A tryptophan on a β-strand, with a second tryptophan and several acidic side chains nearby, marked the binding site on our target, an SMI1/KNR4 family protein from Gammaproteobacteria.

The target's sequence was: MQKLVDSLKLLFQEYDCEIEPTSNNALNIFRSKANALSVPKDVIEQLIEFYVHFYEVPCLDSLTLHSCDDSQLFEWWGDSEIWLGSRDYYILRWSADKNRFCVGDSSNVSFGEEEEFSCLSESILYLVNVYN

The starting design, a 66-residue minibinder, was: MSLVEEFMERYKSIGGSVEKLEELYNEVKEVVEEMDLSPEELEQAKRALKAIYYHERVEIKREARQ

A model of the two together, with the target as the first chain:
């Protein structure tokens, strides 16, 4: 997590964007919602660990990471997925079927050559470095 | 014309309203679900539609911040 936090702090600085942590009230609401949806506890705790540092990433260098209260986060929970964000056509989602964080190129018809991660911070770092 | 190209052409004609985008997405999704596709082809088509809809929603939100 700290490596990701350090990388994102540099990104926010480069774009003159203020860093906001998620409020405790918003974190409590998110935890209650995710528990009610039966999101695995380890996934919830990883997301909260991120949201404690960053409320969102608001399209900085085309990187978008949704806030925990964003309506798009759980929009596809009917398919047992959490769509966490994107960079250009690369989408970061969590898949209940795989129990993995997945990064895939949505411009590719297959979409199925996704990179899979058990760790949220590694999946976001992959997305941050996808062009390197 | 692929379903993706048809979706984009129809979306461009509706002027970028979130409500119209959601209506279009649901309409095209229903069409795809009734096509005679293999399970793998169906999953890929639905994922492509979700991705297009998602990116257009993100773009609308970004423009509203400006």

Every structure and outcome here was computed, and none was measured. Each step mutated the best binder so far, the template; the contact partners I name all belonged to the target.

We began in binder helix 3 with p.Tyr53Lys + p.Val58Asn. Tyr53 had hydrogen-bonded to target Glu75 and leaned on Trp76, while Val58 had grazed Thr64, His66 and Gln72. The pair came out far ahead in the prediction and became the template. Lys53 stayed against Trp76, Asn58 hydrogen-bonded to Gln72, and binder helix 1 gained contacts with target Tyr89, Ser107 and Val109. The broader interface probably helped, though neither mutation could be credited alone.

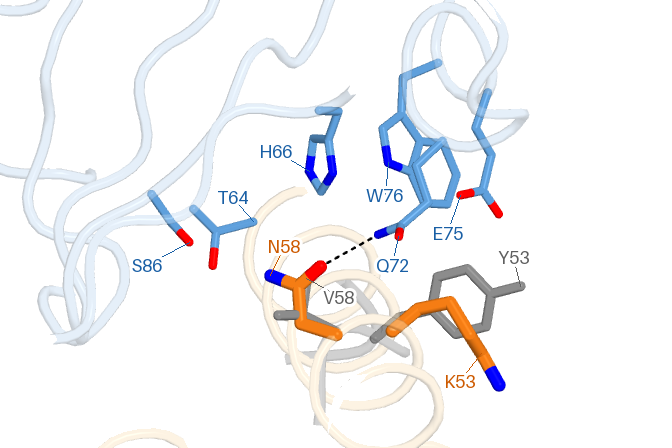
The p.Tyr53Lys + p.Val58Asn pair near target Gln72, Glu75 and Trp76, with old side chains gray, new ones orange and target residues blue. These views use one predicted model apiece and draw its polar contacts as dashes; some don't hold up in repeat predictions, and the text doesn't count them.

Next came p.His55Lys + p.Arg57Tyr, also in helix 3. His55 had hydrogen-bonded to target Ser106, and Arg57 had formed a salt bridge with Glu75. This variant was expected to be a much weaker binder. Lys55 reached the Asp88 backbone and Tyr57 rested on Gln72, but the bridge and the recent helix 1 contacts vanished, plausibly outweighing both.

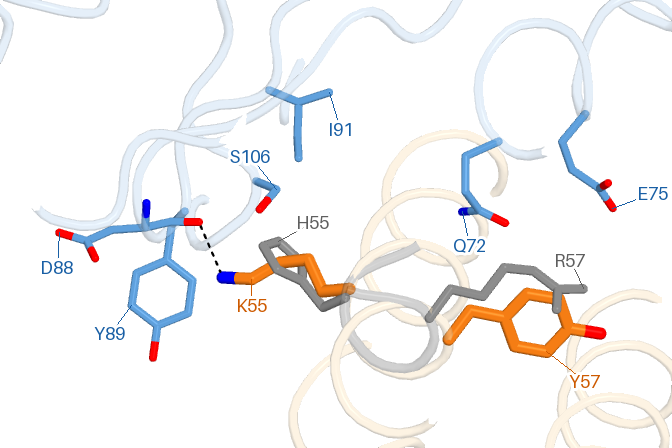
The p.His55Lys + p.Arg57Tyr pair with target Gln72, Glu75, Asp88 and Ser106.

In p.Gly15Trp + p.Arg47Glu, the binder's loop glycine had scarcely reached target Tyr89, and its helix 3 arginine had lain on Phe111, near the similarly positive Arg93. The step was predicted to be beneficial, and both mutations joined the template. Trp15 covered Asp88 and Tyr89, while Glu47 touched Ser110 and bridged to Arg93, despite the acidic Asp79 and Glu81 nearby. Added packing, repulsion turned into attraction, or both could explain the gain.

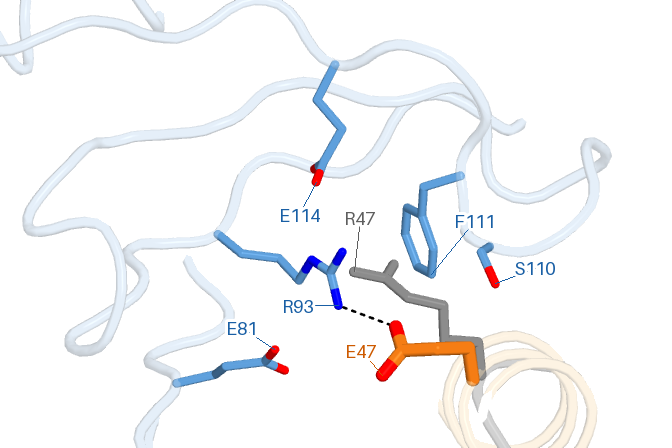
The p.Arg47Glu mutation beside target Glu81, Arg93, Ser110 and Phe111.

Then came p.Lys53Arg + p.Tyr54Gln. Lys53 had touched target Trp76; its neighbor Tyr54 had nestled among Trp83, Ser86 and Ile91, hydrogen-bonding to His66 and the Gly85 backbone. The prediction put this pair far behind. Arg53 bridged to Glu75 and Gln54 bonded to His66 and Ser86, but binder Asn58 and Lys61 lost their bonds to Gln72. The new polar contacts apparently could not replace those bonds and the ring's packing.

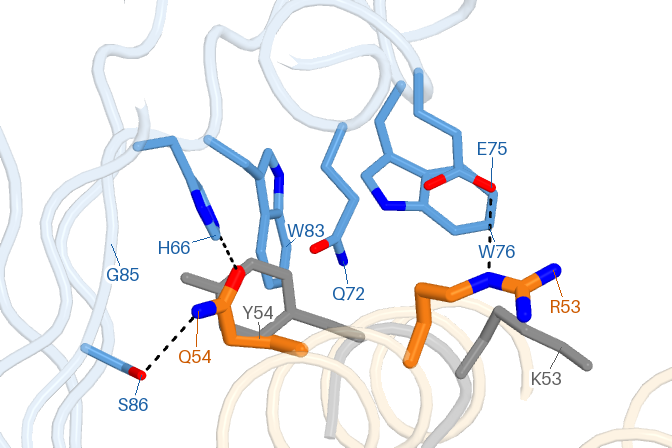
The p.Lys53Arg + p.Tyr54Gln pair among target His66, Glu75, Trp76 and Trp83.

With p.Tyr54Asn + p.Lys61Asn, the same tyrosine went along with a helix 3 lysine that had engaged target Asp70 and Gln72. A weaker binder was expected. Asn54 touched only Trp83, and Asn61 kept the Gln72 hydrogen bond without the Asp70 salt bridge, suggesting costs in both packing and charge pairing.

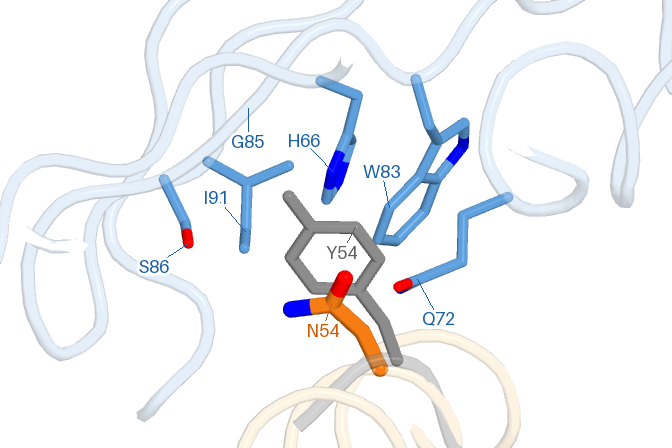
The p.Tyr54Asn mutation with target His66, Trp83 and Ile91.

The step p.Met8Ile + p.Lys53Leu replaced a helix 1 methionine lying on target Ser107 and Val109, and the lysine on Trp76. It was predicted to be strongly deleterious. Leu53 still met Trp76, but Ile8 found no stable partner, and neighboring helix 1 contacts fell away. Perhaps branched isoleucine fitted the target loop less well than flexible methionine.

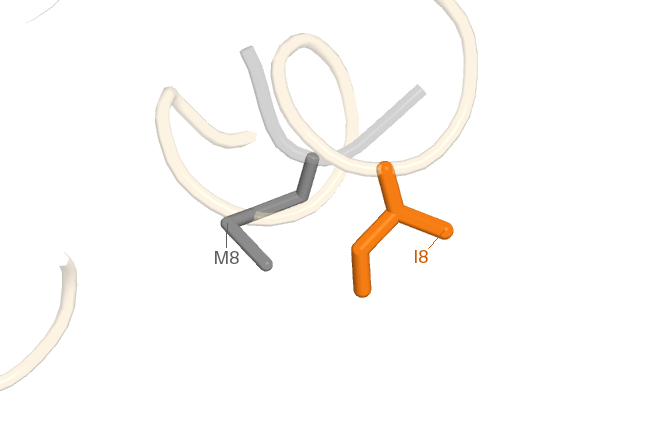
The p.Met8Ile mutation, with the old binder overlaid on the new pose and no target residue near enough to draw.

In p.Lys50Met + p.Arg57Phe, both original helix 3 residues had made salt bridges: Lys50 to target Asp79 and Glu81, Arg57 to Glu75. The design came out far behind in the prediction. Met50 retained packing on Trp76 and Trp83, and Phe57 on Gln72 and Glu75, but their bridges disappeared, as did that of binder Glu47. Packing alone seemed insufficient on this acidic surface.

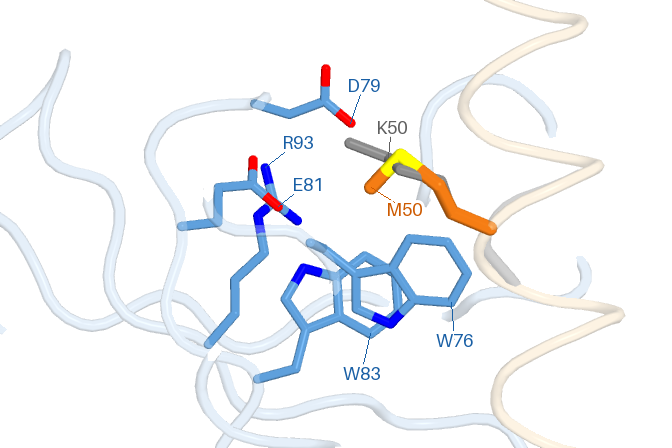
The p.Lys50Met mutation amid target Trp76, Asp79, Glu81 and Trp83.

The pair p.Trp15Val + p.Glu47Ser changed the residues touching target Asp88 and Tyr89 and bridging to Arg93, respectively. The result was expected to bind much more weakly. Val15 made no lasting contact, Ser47 only brushed Ser110 and Phe111, and helix 1 lost packing. Both replacements were probably too short.

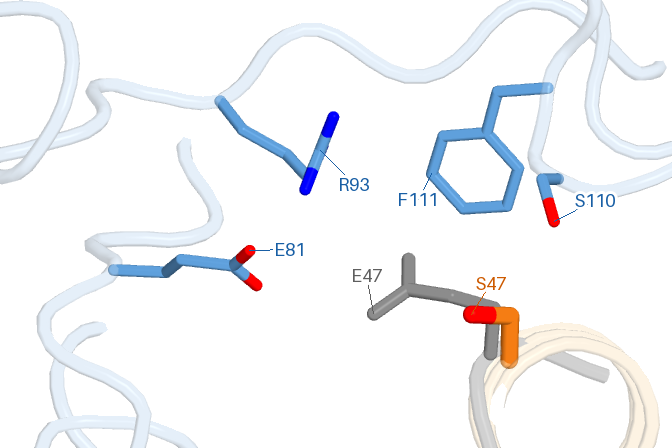
The p.Glu47Ser mutation near target Arg93, Ser110 and Phe111.

Before p.Tyr11Phe + p.Glu47Arg, the helix 1 tyrosine had rested on target Tyr89 and Ser107 and hydrogen-bonded to Ser106, while the glutamate had paired with Arg93. The predicted effect was highly deleterious. Phe11 kept Tyr89 and Ser107 but lost Ser106, and Arg47 touched only Phe111. The missing hydroxyl and the reversed charge were both plausible causes.

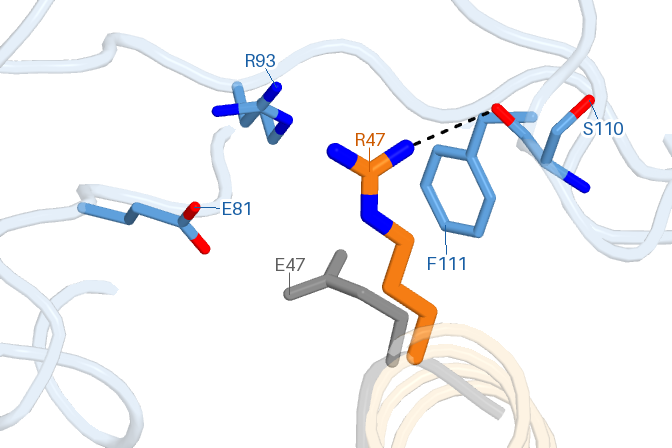
The p.Glu47Arg mutation with target Arg93 and Phe111.

Next, p.Glu47Asn + p.Asn58Val altered the binder's partners for target Arg93 and Gln72. It fell far behind the template in the prediction. Asn47 hydrogen-bonded to Ser110, while Val58 merely skimmed the surface. One new bond apparently did not repay a lost salt bridge and the Gln72 bond.

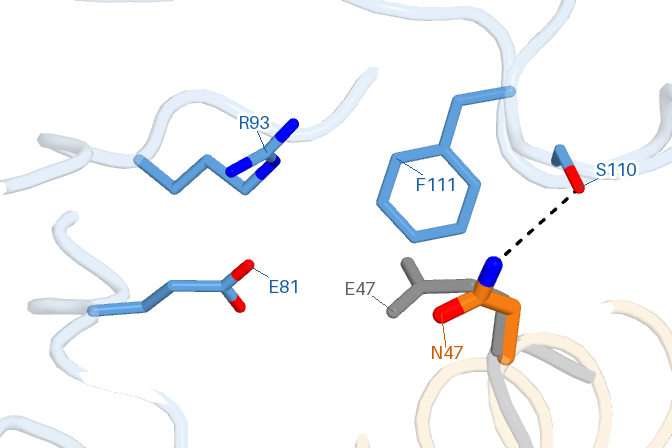
The p.Glu47Asn mutation beside target Arg93 and Ser110.

In p.Met8Ala + p.Lys53Asn, the methionine had packed against target Ser107 and Val109, and the lysine against Trp76. This design was expected to be a weaker binder. Ala8 hardly reached its partners, and Asn53 traded Trp76 for a hydrogen bond to Glu75. Reduced nonpolar contact was a likely reason.

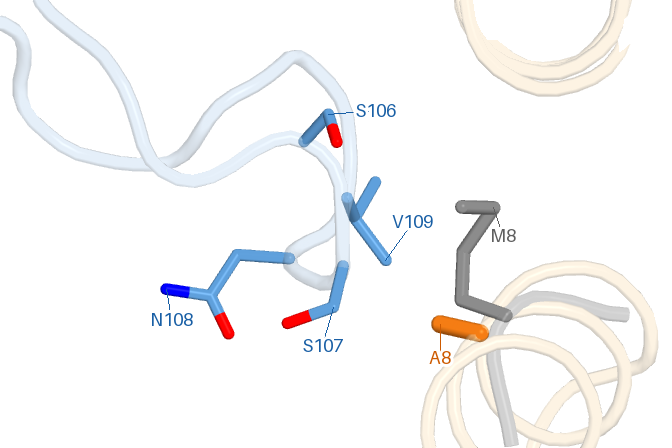
The p.Met8Ala mutation facing target Ser107, Asn108 and Val109.

The step p.Trp15Gly + p.Tyr54Glu exchanged the rings lying on target Tyr89 and Trp83, respectively. It was predicted to be deleterious. Gly15 only grazed Tyr89; Glu54 touched Trp83 and bonded to His66 and Gln72, but left Gly85, Ser86 and Ile91. Lost aromatic surface may have mattered at either position.

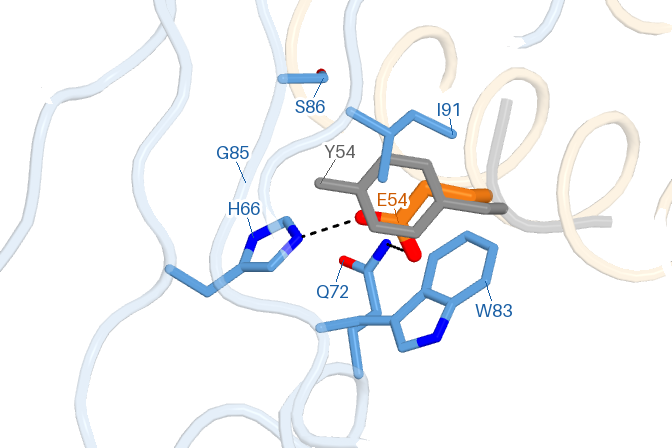
The p.Tyr54Glu mutation among target His66, Gln72 and Trp83.

With p.Lys12Arg + p.Tyr54His, a helix 1 lysine contacting target Tyr89 and Ser107 changed alongside the tyrosine by His66 and Trp83. The prediction was essentially neutral, so the template stayed. Arg12 added a bond to the Ser107 backbone, and His54 retained His66, Trp83 and Ile91. Another polar ring could seemingly stand in for tyrosine, although the arginine might have offset a loss.

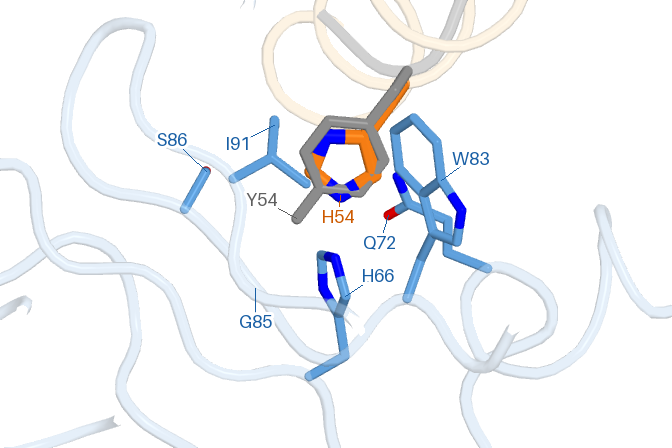
The p.Tyr54His mutation against target His66, Trp83 and Ile91.

Then p.Glu47Gln + p.Asn58Val revisited the salt bridge to target Arg93 and the hydrogen bond to Gln72. It came out behind in the prediction. Gln47 lay on Ser110 and Phe111, and Val58 made only glancing contact. Glutamine offered glutamate's size without its charge, hinting that charge mattered, though the valine could share the blame.

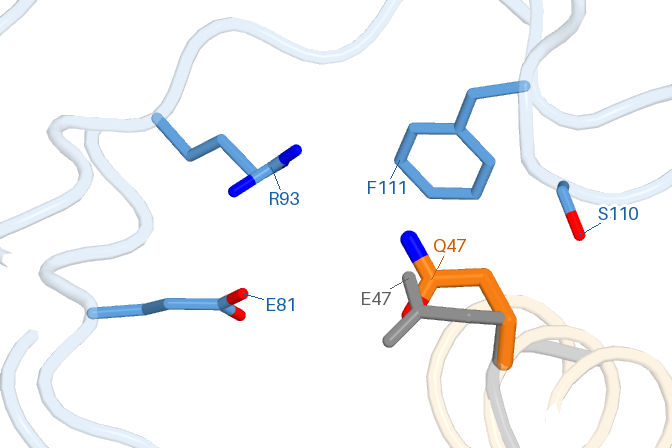
The p.Glu47Gln mutation near target Arg93, Ser110 and Phe111.

In helix 1, p.Tyr11Glu + p.Lys12His replaced two residues that had both touched target Tyr89 and Ser107. Weaker binding was expected. Neither newcomer held a steady contact, and binder Val4, Glu5 and Met8 also lost packing, suggesting that the original pair helped seat the helix.

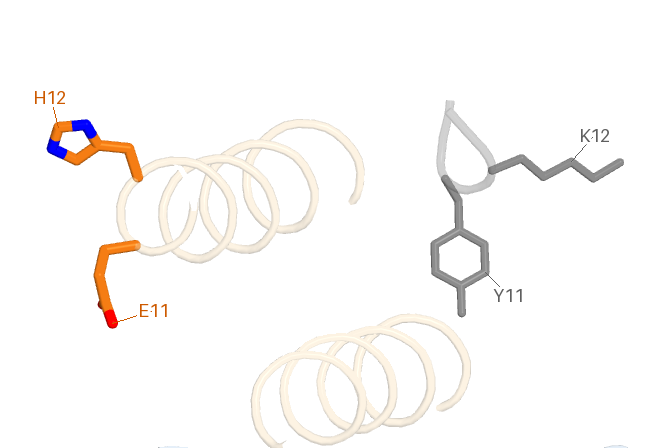
The p.Tyr11Glu + p.Lys12His pair, with the old binder superimposed on the new pose and no target residue within drawing range.

For p.Met8His + p.Glu47Tyr, the methionine's partners had been target Ser107 and Val109, and the glutamate's Arg93 and Ser110. The combination was predicted to be severely deleterious. His8 kept its packing and added a bond to the Ser106 backbone, while Tyr47 lay against Arg93 and Phe111. The lost salt bridge was the likelier cause, though it was not isolated.

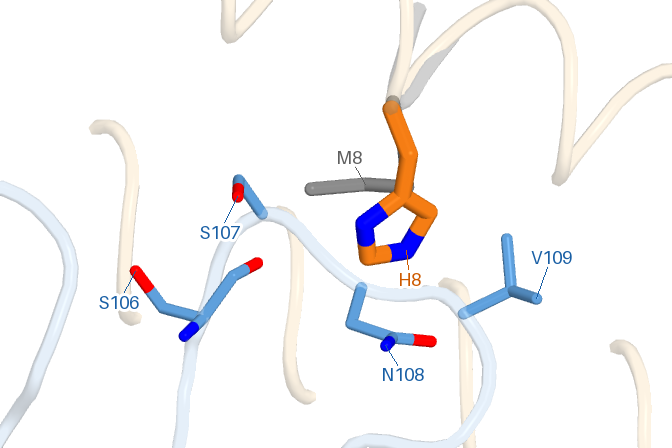
The p.Met8His mutation beside target Ser106, Ser107 and Val109.

The pair p.Glu47Tyr + p.Tyr54Leu changed the partner of target Arg93 and the ring bonded to His66 and Gly85. It landed far behind in the prediction. Tyr47 touched Trp83 and Ser106, and Leu54 only Trp83. Hydrophobic bulk apparently substituted poorly for a matched charge and a hydrogen-bonding ring.

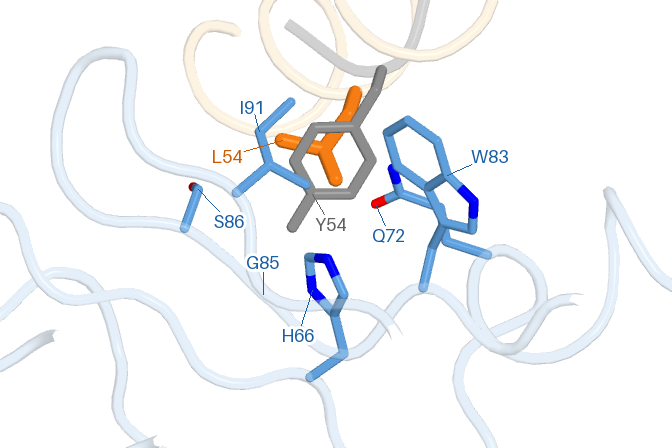
The p.Tyr54Leu mutation with target His66, Gly85 and Trp83.

The best design therefore carried p.Gly15Trp + p.Arg47Glu + p.Tyr53Lys + p.Val58Asn. It had a confidently modelled interface and was expected to be a much stronger binder than the start.

Its sequence was: MSLVEEFMERYKSIWGSVEKLEELYNEVKEVVEEMDLSPEELEQAKEALKAIKYHERNEIKREARQ

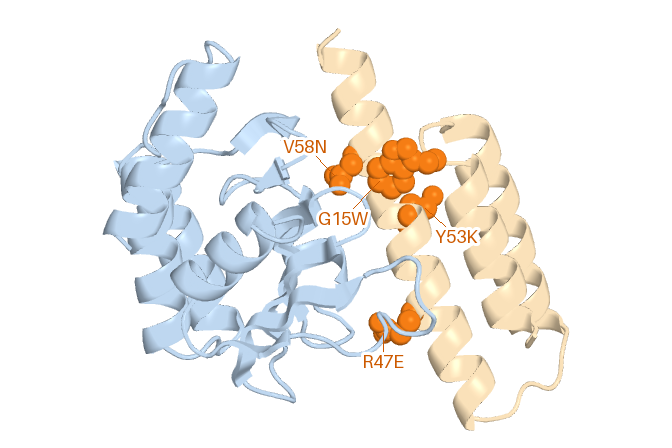
The whole final complex, with the target pale blue, the binder pale orange and side chains differing from the start as orange spheres.

So what did this target want? Because mutations came in pairs, each position's role remained an inference. Along binder helix 3, the predictions favored a hydrogen-bonding aromatic at 54 against target His66 and Trp83, glutamate at 47 opposite Arg93, lysine at 53 over Trp76, and asparagine at 58 for Gln72. They also favored positive charges at 50, 57 and 61, facing the target's acids. Against the target's loops, they preferred methionine at binder position 8, tyrosine at 11, lysine or arginine at 12, and tryptophan at 15. They disfavored neutral or positive residues at 47, nonaromatic residues at 54, trading salt bridges for hydrophobic packing, and changes that loosened helix 1 from those loops.